Student: How does a binder grip a surface where greasy side chains lie among charged ones? That is the problem at this site on a DUF3786 domain-containing protein from Sporomusaceae.

The target sequence is MQTGDTTALNLQKGYQLAYEKACAEFATRIDAEEIARNSGTRFDYGRSTFTIQYLNDVYTVSYLQGKVSYADREDEVPIAAKVVIMHYLLTAGGQSLTNKLISFKEIPGGMIYLQPFSGRVLGGFKAAFGKNSHLLAQAGQKVGGRAAKFGDAAVTLDILPNLPITYVIWEGDEELPANATALFDSTAQYYLPTEDLVVAAAAGASLLNKTAKVLK

The starting minibinder, 65 residues long, is MTIFELLLEMLENSDNSDAVLSLLFRMKYYFSDDESRKELKELIEMFAEKFPDFDKEEMLKEFFK

Co-folded model of the target and the binder:
């Protein structure tokens, strides 16, 4: 544990509180099939669990309790993933994807939170692909994403069943910095609250960045 | 520790506006009734006072859309 930084400790406490409150809210939801329909997930009556893909892992979520587990292994799920998954199940409104892509600035609170979004989501992504945009297409293919026609390279990942995110890179050089963005379907606000969108987008970028390292 | 108390502690003790905003947006979901929404408004006003680069009225508009 790093000593002396109460900011990090309070952020960690925030995740734990958010998960506890999400579980409490989840316990009041009486219609599991409505949750599954609205979220694009599957509910198993025999096990009383939802099955949901988040990034490259499949999870189960116990109905009423909100216990989030990996579907295929005993490892503990990180708290940030638990919070995103629970908030997705609770928030999902069932709106059909429009395939109209919007920037983060167009998300509620996006103008105010743009700088943290850019740093958390795009910082490492620019470092990984800013001089090597061809690696983005390769990394995307490796993780089940699809190419998109934006910038010098772009990849769409289905981060959650109804939350596609498109990552775009414009290469830089010694004189000009690389540029990047992450684009959302216009329905994104109906599937995750703003902070969770940032967490999910950052996790997707991290997956791409890590995949690129293995390709080298 | 309540959500309000955690946000107040974070706001009082951190000079990192991005971290405080992160926690505000994470907890915004849980400020759903009239009393708790008043608490959120108070926290946003304190935030804008501490971090004057942020406009209070713009923040209120964005958080209460």
């Amino acid at each position: 544990m790093q000593t002396g930084d109460t900011t990090a400790l309070n952020l960690q406490k925030g995740y734990q509180l958010a998960y506890e409150k999400a579980c409490a809210e989840f316990a009041t939801r009486i219609d599991a099939e409505e949750i599954a329909r609205n979220s694009g997930t599957r509910f198993d009556y025999g096990r009383s669990t939802f099955t949901i893909q988040y990034l490259n892992d499949v999870y189960t979520v116990s109905y009423l309790q909100g216990k989030v587990s990996y579907a295929d292994r005993e490892d503990e799920v990180p708290i940030a993933a638990k919070v995103v998954i629970m908030h997705y199940l609770l928030t999902a409104g069932g709106q059909s994807l429009t395939n109209k892509l919007i920037s983060f600035k167009e998300i509620p609170g996006g103008m105010i939170y743009l700088q943290p979004f850019s740093g958390r989501v795009l910082g490492g992504f620019k470092a990984a692909f800013g001089k090597n945009s061809h690696l983005l297409a390769q990394a995307g293919q490796k993780v089940g994403g699809r190419a998109a026609k934006f910038g010098d390279a772009a990849v769409t990942l289905d981060i959650l069943p109804n939350l596609p995110i498109t990552y775009v890179i414009w290469e830089g050089d010694e004189e000009l910095p690389a540029n990047a963005t992450a684009l959302f379907d216009s329905t994104a606000q109906y599937y995750l609250p703003t902070e969770d969108l940032v967490v999910a987008a950052a996790a997707g970028a991290s997956l791409l960045n890590k995949t690129a390292k293995v390709l080298k | 520790m309540t959500i309000f108390e955690l946000l107040l502690e974070m706001l009082e003790n951190s000079d990192n506006s991005d971290a405080v905003l992160s926690l505000l947006f994470r907890m915004k979901y849980y400020f759903s009734d009239d009393e708790s929404r008043k608490e959120l408004k108070e926290l946003i006003e304190m935030f804008a006072e501490k971090f004057p680069d942020f406009d209070k009225e713009e923040m209120l508009k964005e958080f209460f859309k």

Tutor: It has to cover nonpolar surface without stranding polar groups away from water. All structures and outcomes here come from computation, not measurement. Each trial edits the binder and is compared with the baseline, the best design so far.

Student: The first trial is I3L/L24I. Ile3 in helix 1 touches target Lys21, while Leu24 has no steady target contact.

Tutor: It ranks far worse, with no reliable pose. Altered branching may disturb helix packing, but either edit could be responsible.

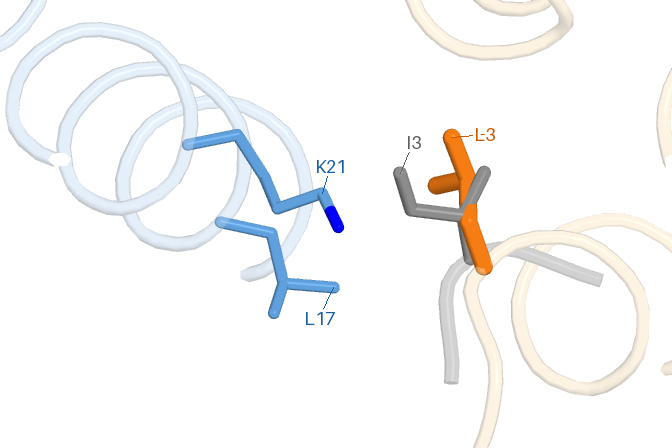
I3L overlaid on the earlier pose near target Leu17 and Lys21, with the old side chain gray, the new orange and target residues blue. The close-ups each come from a single predicted structure, whose polar contacts are dashed; the discussion ignores those that don't recur across predictions.

Student: What about F54Y, in a loop resting on target Ile112?

Tutor: Predicted affinity falls sharply, and the binder's placement becomes uncertain. The added hydroxyl probably suits this greasy contact poorly.

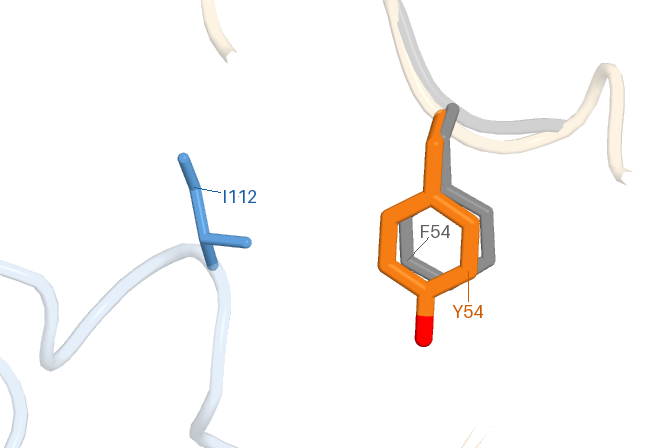
F54Y beside target Ile112.

Student: Binder Met10 lies against target Thr7, Asn10 and Leu11. How does M10K fare?

Tutor: It ranks much worse and yields no dependable pose. Partly burying a charge beside a leucine is a likely cost.

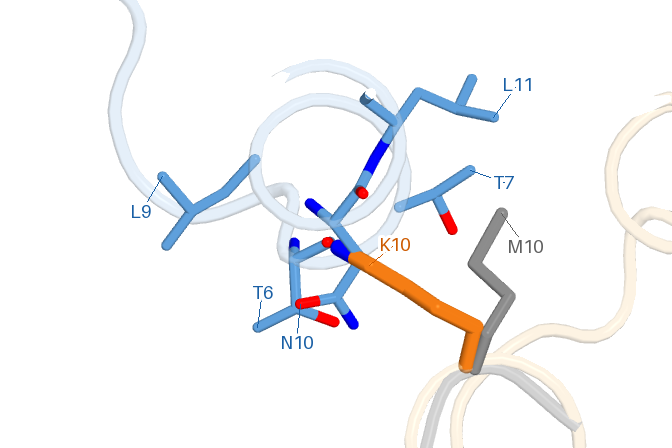
M10K overlaid on the earlier pose, near target Thr7, Asn10 and Leu11.

Student: In binder helix 2, Arg26 hydrogen-bonds to target Tyr15, touches Ala18 and forms a salt bridge with Glu195, close to the like-charged Arg120. And R26W?

Tutor: Predicted affinity is lower. Tryptophan reaches target Val83, His87, Asp196 and Val199, but gives up the hydrogen bond and salt bridge. Its bulk may fit too poorly to repay that loss.

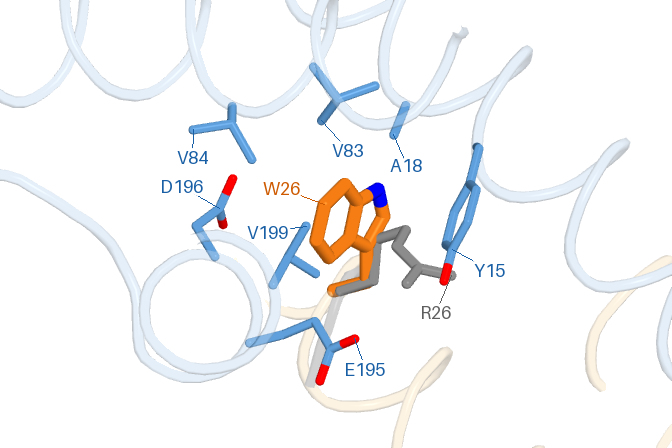
R26W among target Tyr15, Val83, Glu195 and Asp196.

Student: R26Y/M27L changes that arginine along with Met27, which touches target Gly14 and Ala18.

Tutor: Predicted affinity rises, and this becomes the baseline. Tyr26 hydrogen-bonds to target Asp196 and contacts Tyr15, Ala18, Val83, His87 and Glu195. Binder Leu27 adds target Leu17, while binder Ala19 and Leu23 meet target Leu11, though a few other contacts disappear. Better packing or relief of charge repulsion may help; neither edit can be credited alone.

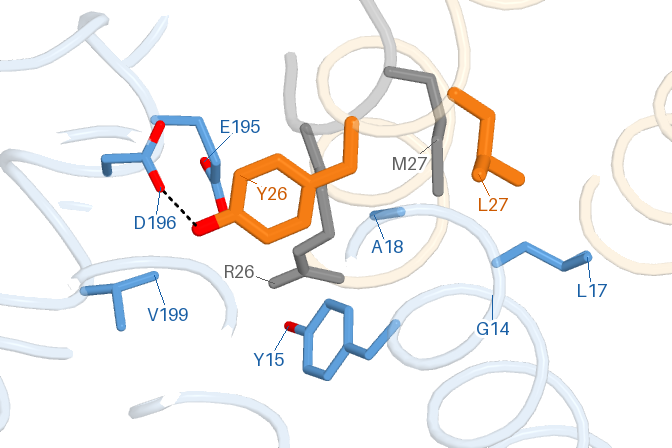
R26Y/M27L with target Tyr15, Leu17, Ala18 and Asp196.

Student: Next is L27Y/E39K. Leu27 covers target Gly14, Leu17 and Ala18; binder Glu39 has no lasting target contact.

Tutor: The pair ranks far worse. Tyr27 hydrogen-bonds to the backbone of target Asn10 but leaves Leu17 and Ala18, and binder Lys39 finds no partner. The ring may be too large here, though the charge reversal could also matter.

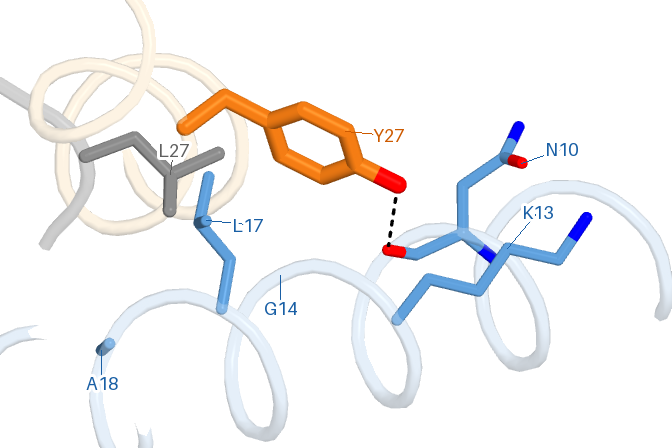
L27Y near target Asn10, Gly14, Leu17 and Ala18.

Student: What of E9V, where the glutamate only grazes target Asn10?

Tutor: Predicted affinity falls. Valine grazes the same residue, but binder Ser14 loses its hydrogen bond to target Thr7. Perhaps valine, a poor helix former, unsettles this stretch.

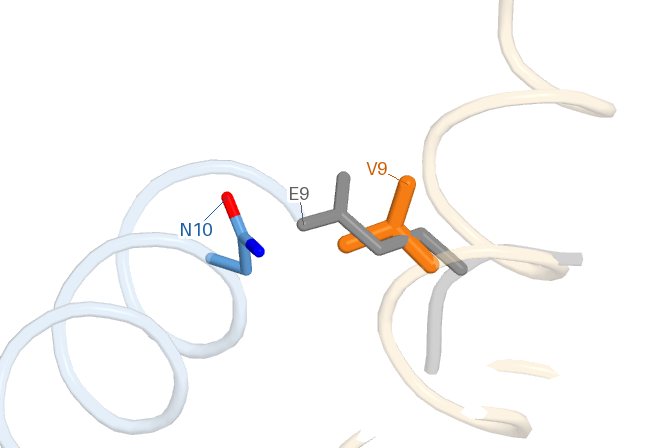
E9V beside target Asn10.

Student: M1W replaces a terminal residue with no steady hold on the target.

Tutor: Predicted affinity is essentially unchanged, so the baseline stays. Tryptophan finds no lasting contact either, which probably explains it.

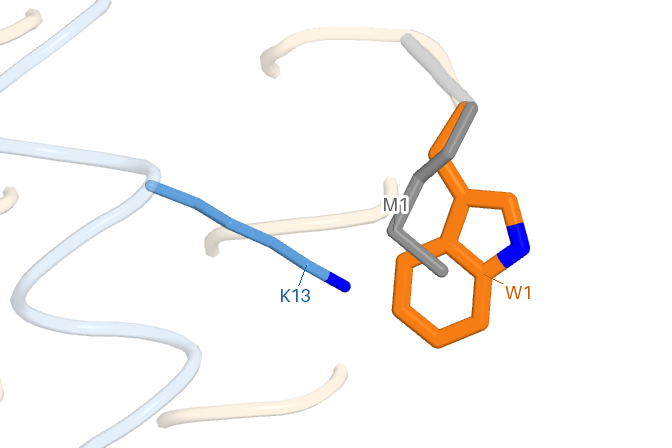
M1W with target Lys13.

Student: Y26L removes the ring that reaches target Val83 and His87, and its hydrogen bond to Asp196. What happens?

Tutor: It ranks better and is carried forward. Leu26 keeps just target Tyr15, Ala18 and Glu195. Elsewhere, binder Leu6 takes over target Leu17 from binder Leu27, and binder Leu21 meets target Ile112. A compact side chain may let the helices settle more comfortably.

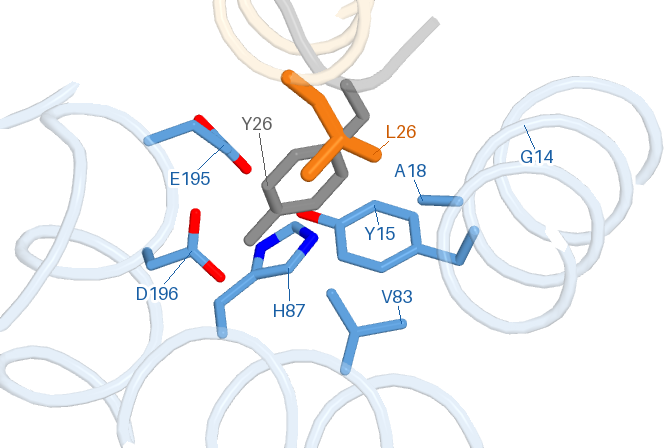
Y26L among target Tyr15, Ala18, Glu195 and Asp196.

Student: How about Y29Q/Y30W? Tyr29 rests on target Pro193, and Tyr30 on target Lys21.

Tutor: Predicted affinity is lower. Gln29 leaves the proline and merely brushes target His87, while Trp30 keeps the lysine contact. Losing the ring against proline is a plausible cost, but the edits aren't separated.

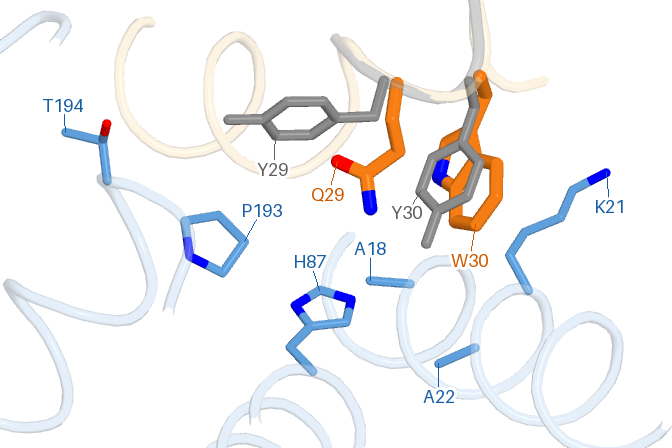
Y29Q/Y30W near target Lys21, His87 and Pro193.

Student: And Y30F alone, at that contact with target Lys21?

Tutor: That ranks much worse. Phe30 keeps the lysine and adds target Leu17, but binder Phe25 loses target Thr194 amid other shifts. The hydroxyl seems to matter, although the baseline's contacts don't show why.

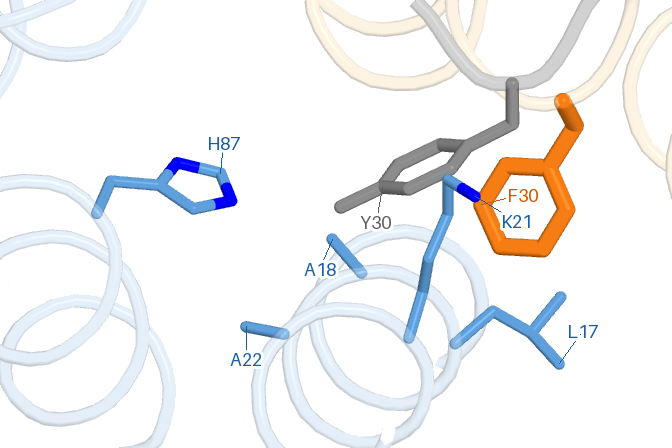
Y30F with target Leu17, Ala18 and Lys21.

Student: Binder Leu26 sits against target Tyr15, Ala18 and Glu195. What does L26F do?

Tutor: Predicted affinity falls steeply. The ring reaches target Val83, Asp196 and Val199 but leaves Ala18, and binder Phe25 loses target Gly109. Along with the tryptophan and tyrosine results, this suggests that rings reach farther here but fit less well than leucine.

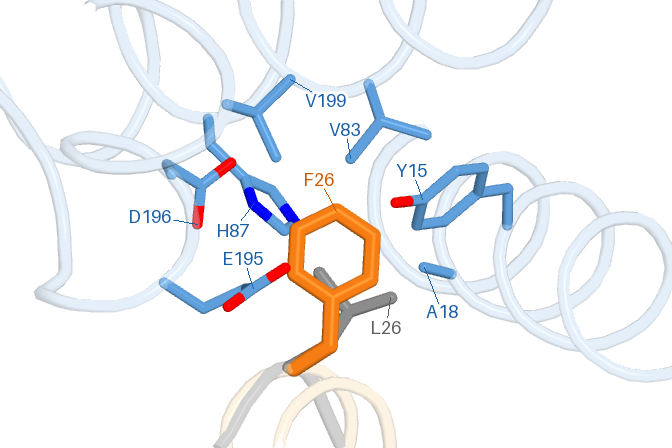
L26F among target Tyr15, Val83, Asp196 and Val199.

Student: Glu62 in binder helix 4 hydrogen-bonds to the backbone of target Gly109 and touches Ile112. What follows from E62K?

Tutor: Predicted affinity is far lower. Lysine retains the isoleucine contact but loses the hydrogen bond, probably because it cannot replace glutamate as an acceptor.

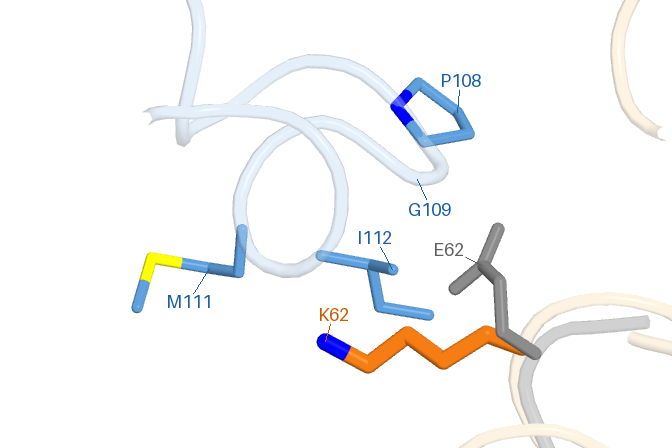
E62K beside target Gly109 and Ile112.

Student: In I3A/V20I, Ile3 starts against target Lys21, and Val20 has no regular target partner.

Tutor: It ranks about the same, and the baseline is kept. Ala3 skims target Leu17, Ile20 stays uninvolved, and a few contacts nearby are lost. The large side chain at position 3 seems dispensable, unless the edits offset each other.

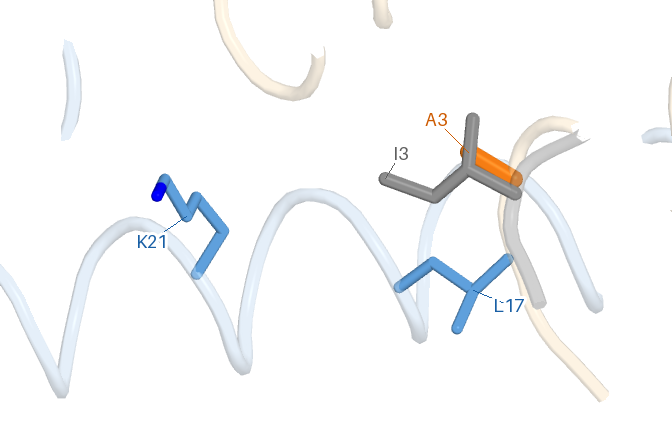
I3A near target Leu17 and Lys21.

Student: Binder Leu27 now touches only target Ala18. What about L27Q?

Tutor: The design ranks far worse, with no trustworthy pose. A polar amide probably sheds water here without gaining a partner.

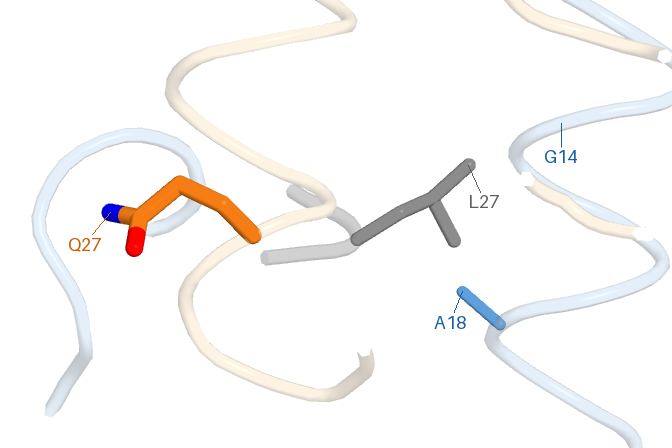
L27Q overlaid on the earlier pose, with target Gly14 and Ala18.

Student: D18P changes a helix 2 residue lying against target Pro116.

Tutor: Predicted affinity falls a long way. Pro18 hardly reaches that proline, and binder Phe25 loses target Gly109. Proline's rigid backbone may shift the helix, or the lost charge may matter.

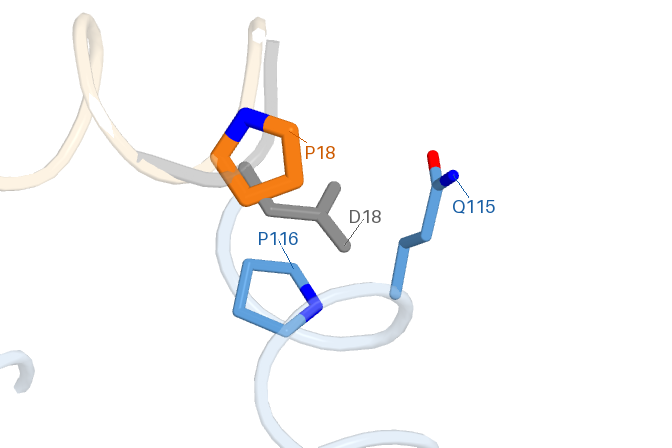
D18P beside target Gln115 and Pro116.

Student: Which design comes out best overall?

Tutor: The one carrying R26L/M27L relative to the start. It ranks far better than the starting design, and its interface is predicted with confidence.

Its sequence is MTIFELLLEMLENSDNSDAVLSLLFLLKYYFSDDESRKELKELIEMFAEKFPDFDKEEMLKEFFK

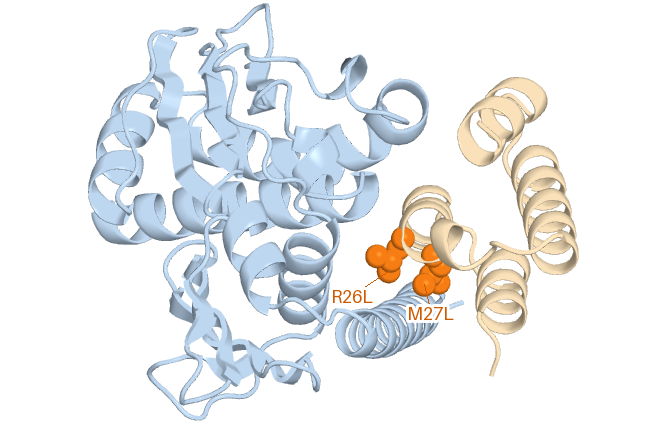
The final complex, with the target pale blue, the binder pale orange and the R26L/M27L side chains as orange spheres.

Student: So what does this target want from a binder?

Tutor: The predictions favor a largely nonpolar face on helix 2, with leucine at 26 against target Tyr15, Ala18 and Glu195, and leucine at 27 over target Ala18. Binder Leu21 and Phe25 cover target Ile112 and Tyr113, though no trial edits them. Around that core, the predictions favor keeping nonpolar Met10 and Phe54, Asp18, tyrosine at 30 and possibly 29, and Glu62 as a hydrogen-bond partner for the backbone of target Gly109.

They disfavor rings in place of Leu26, lysine at 10 or 62, added polarity at 27 or 54, valine at 9 and proline at 18. In these models, a side chain that fits appears to count for more than one that touches more of the target.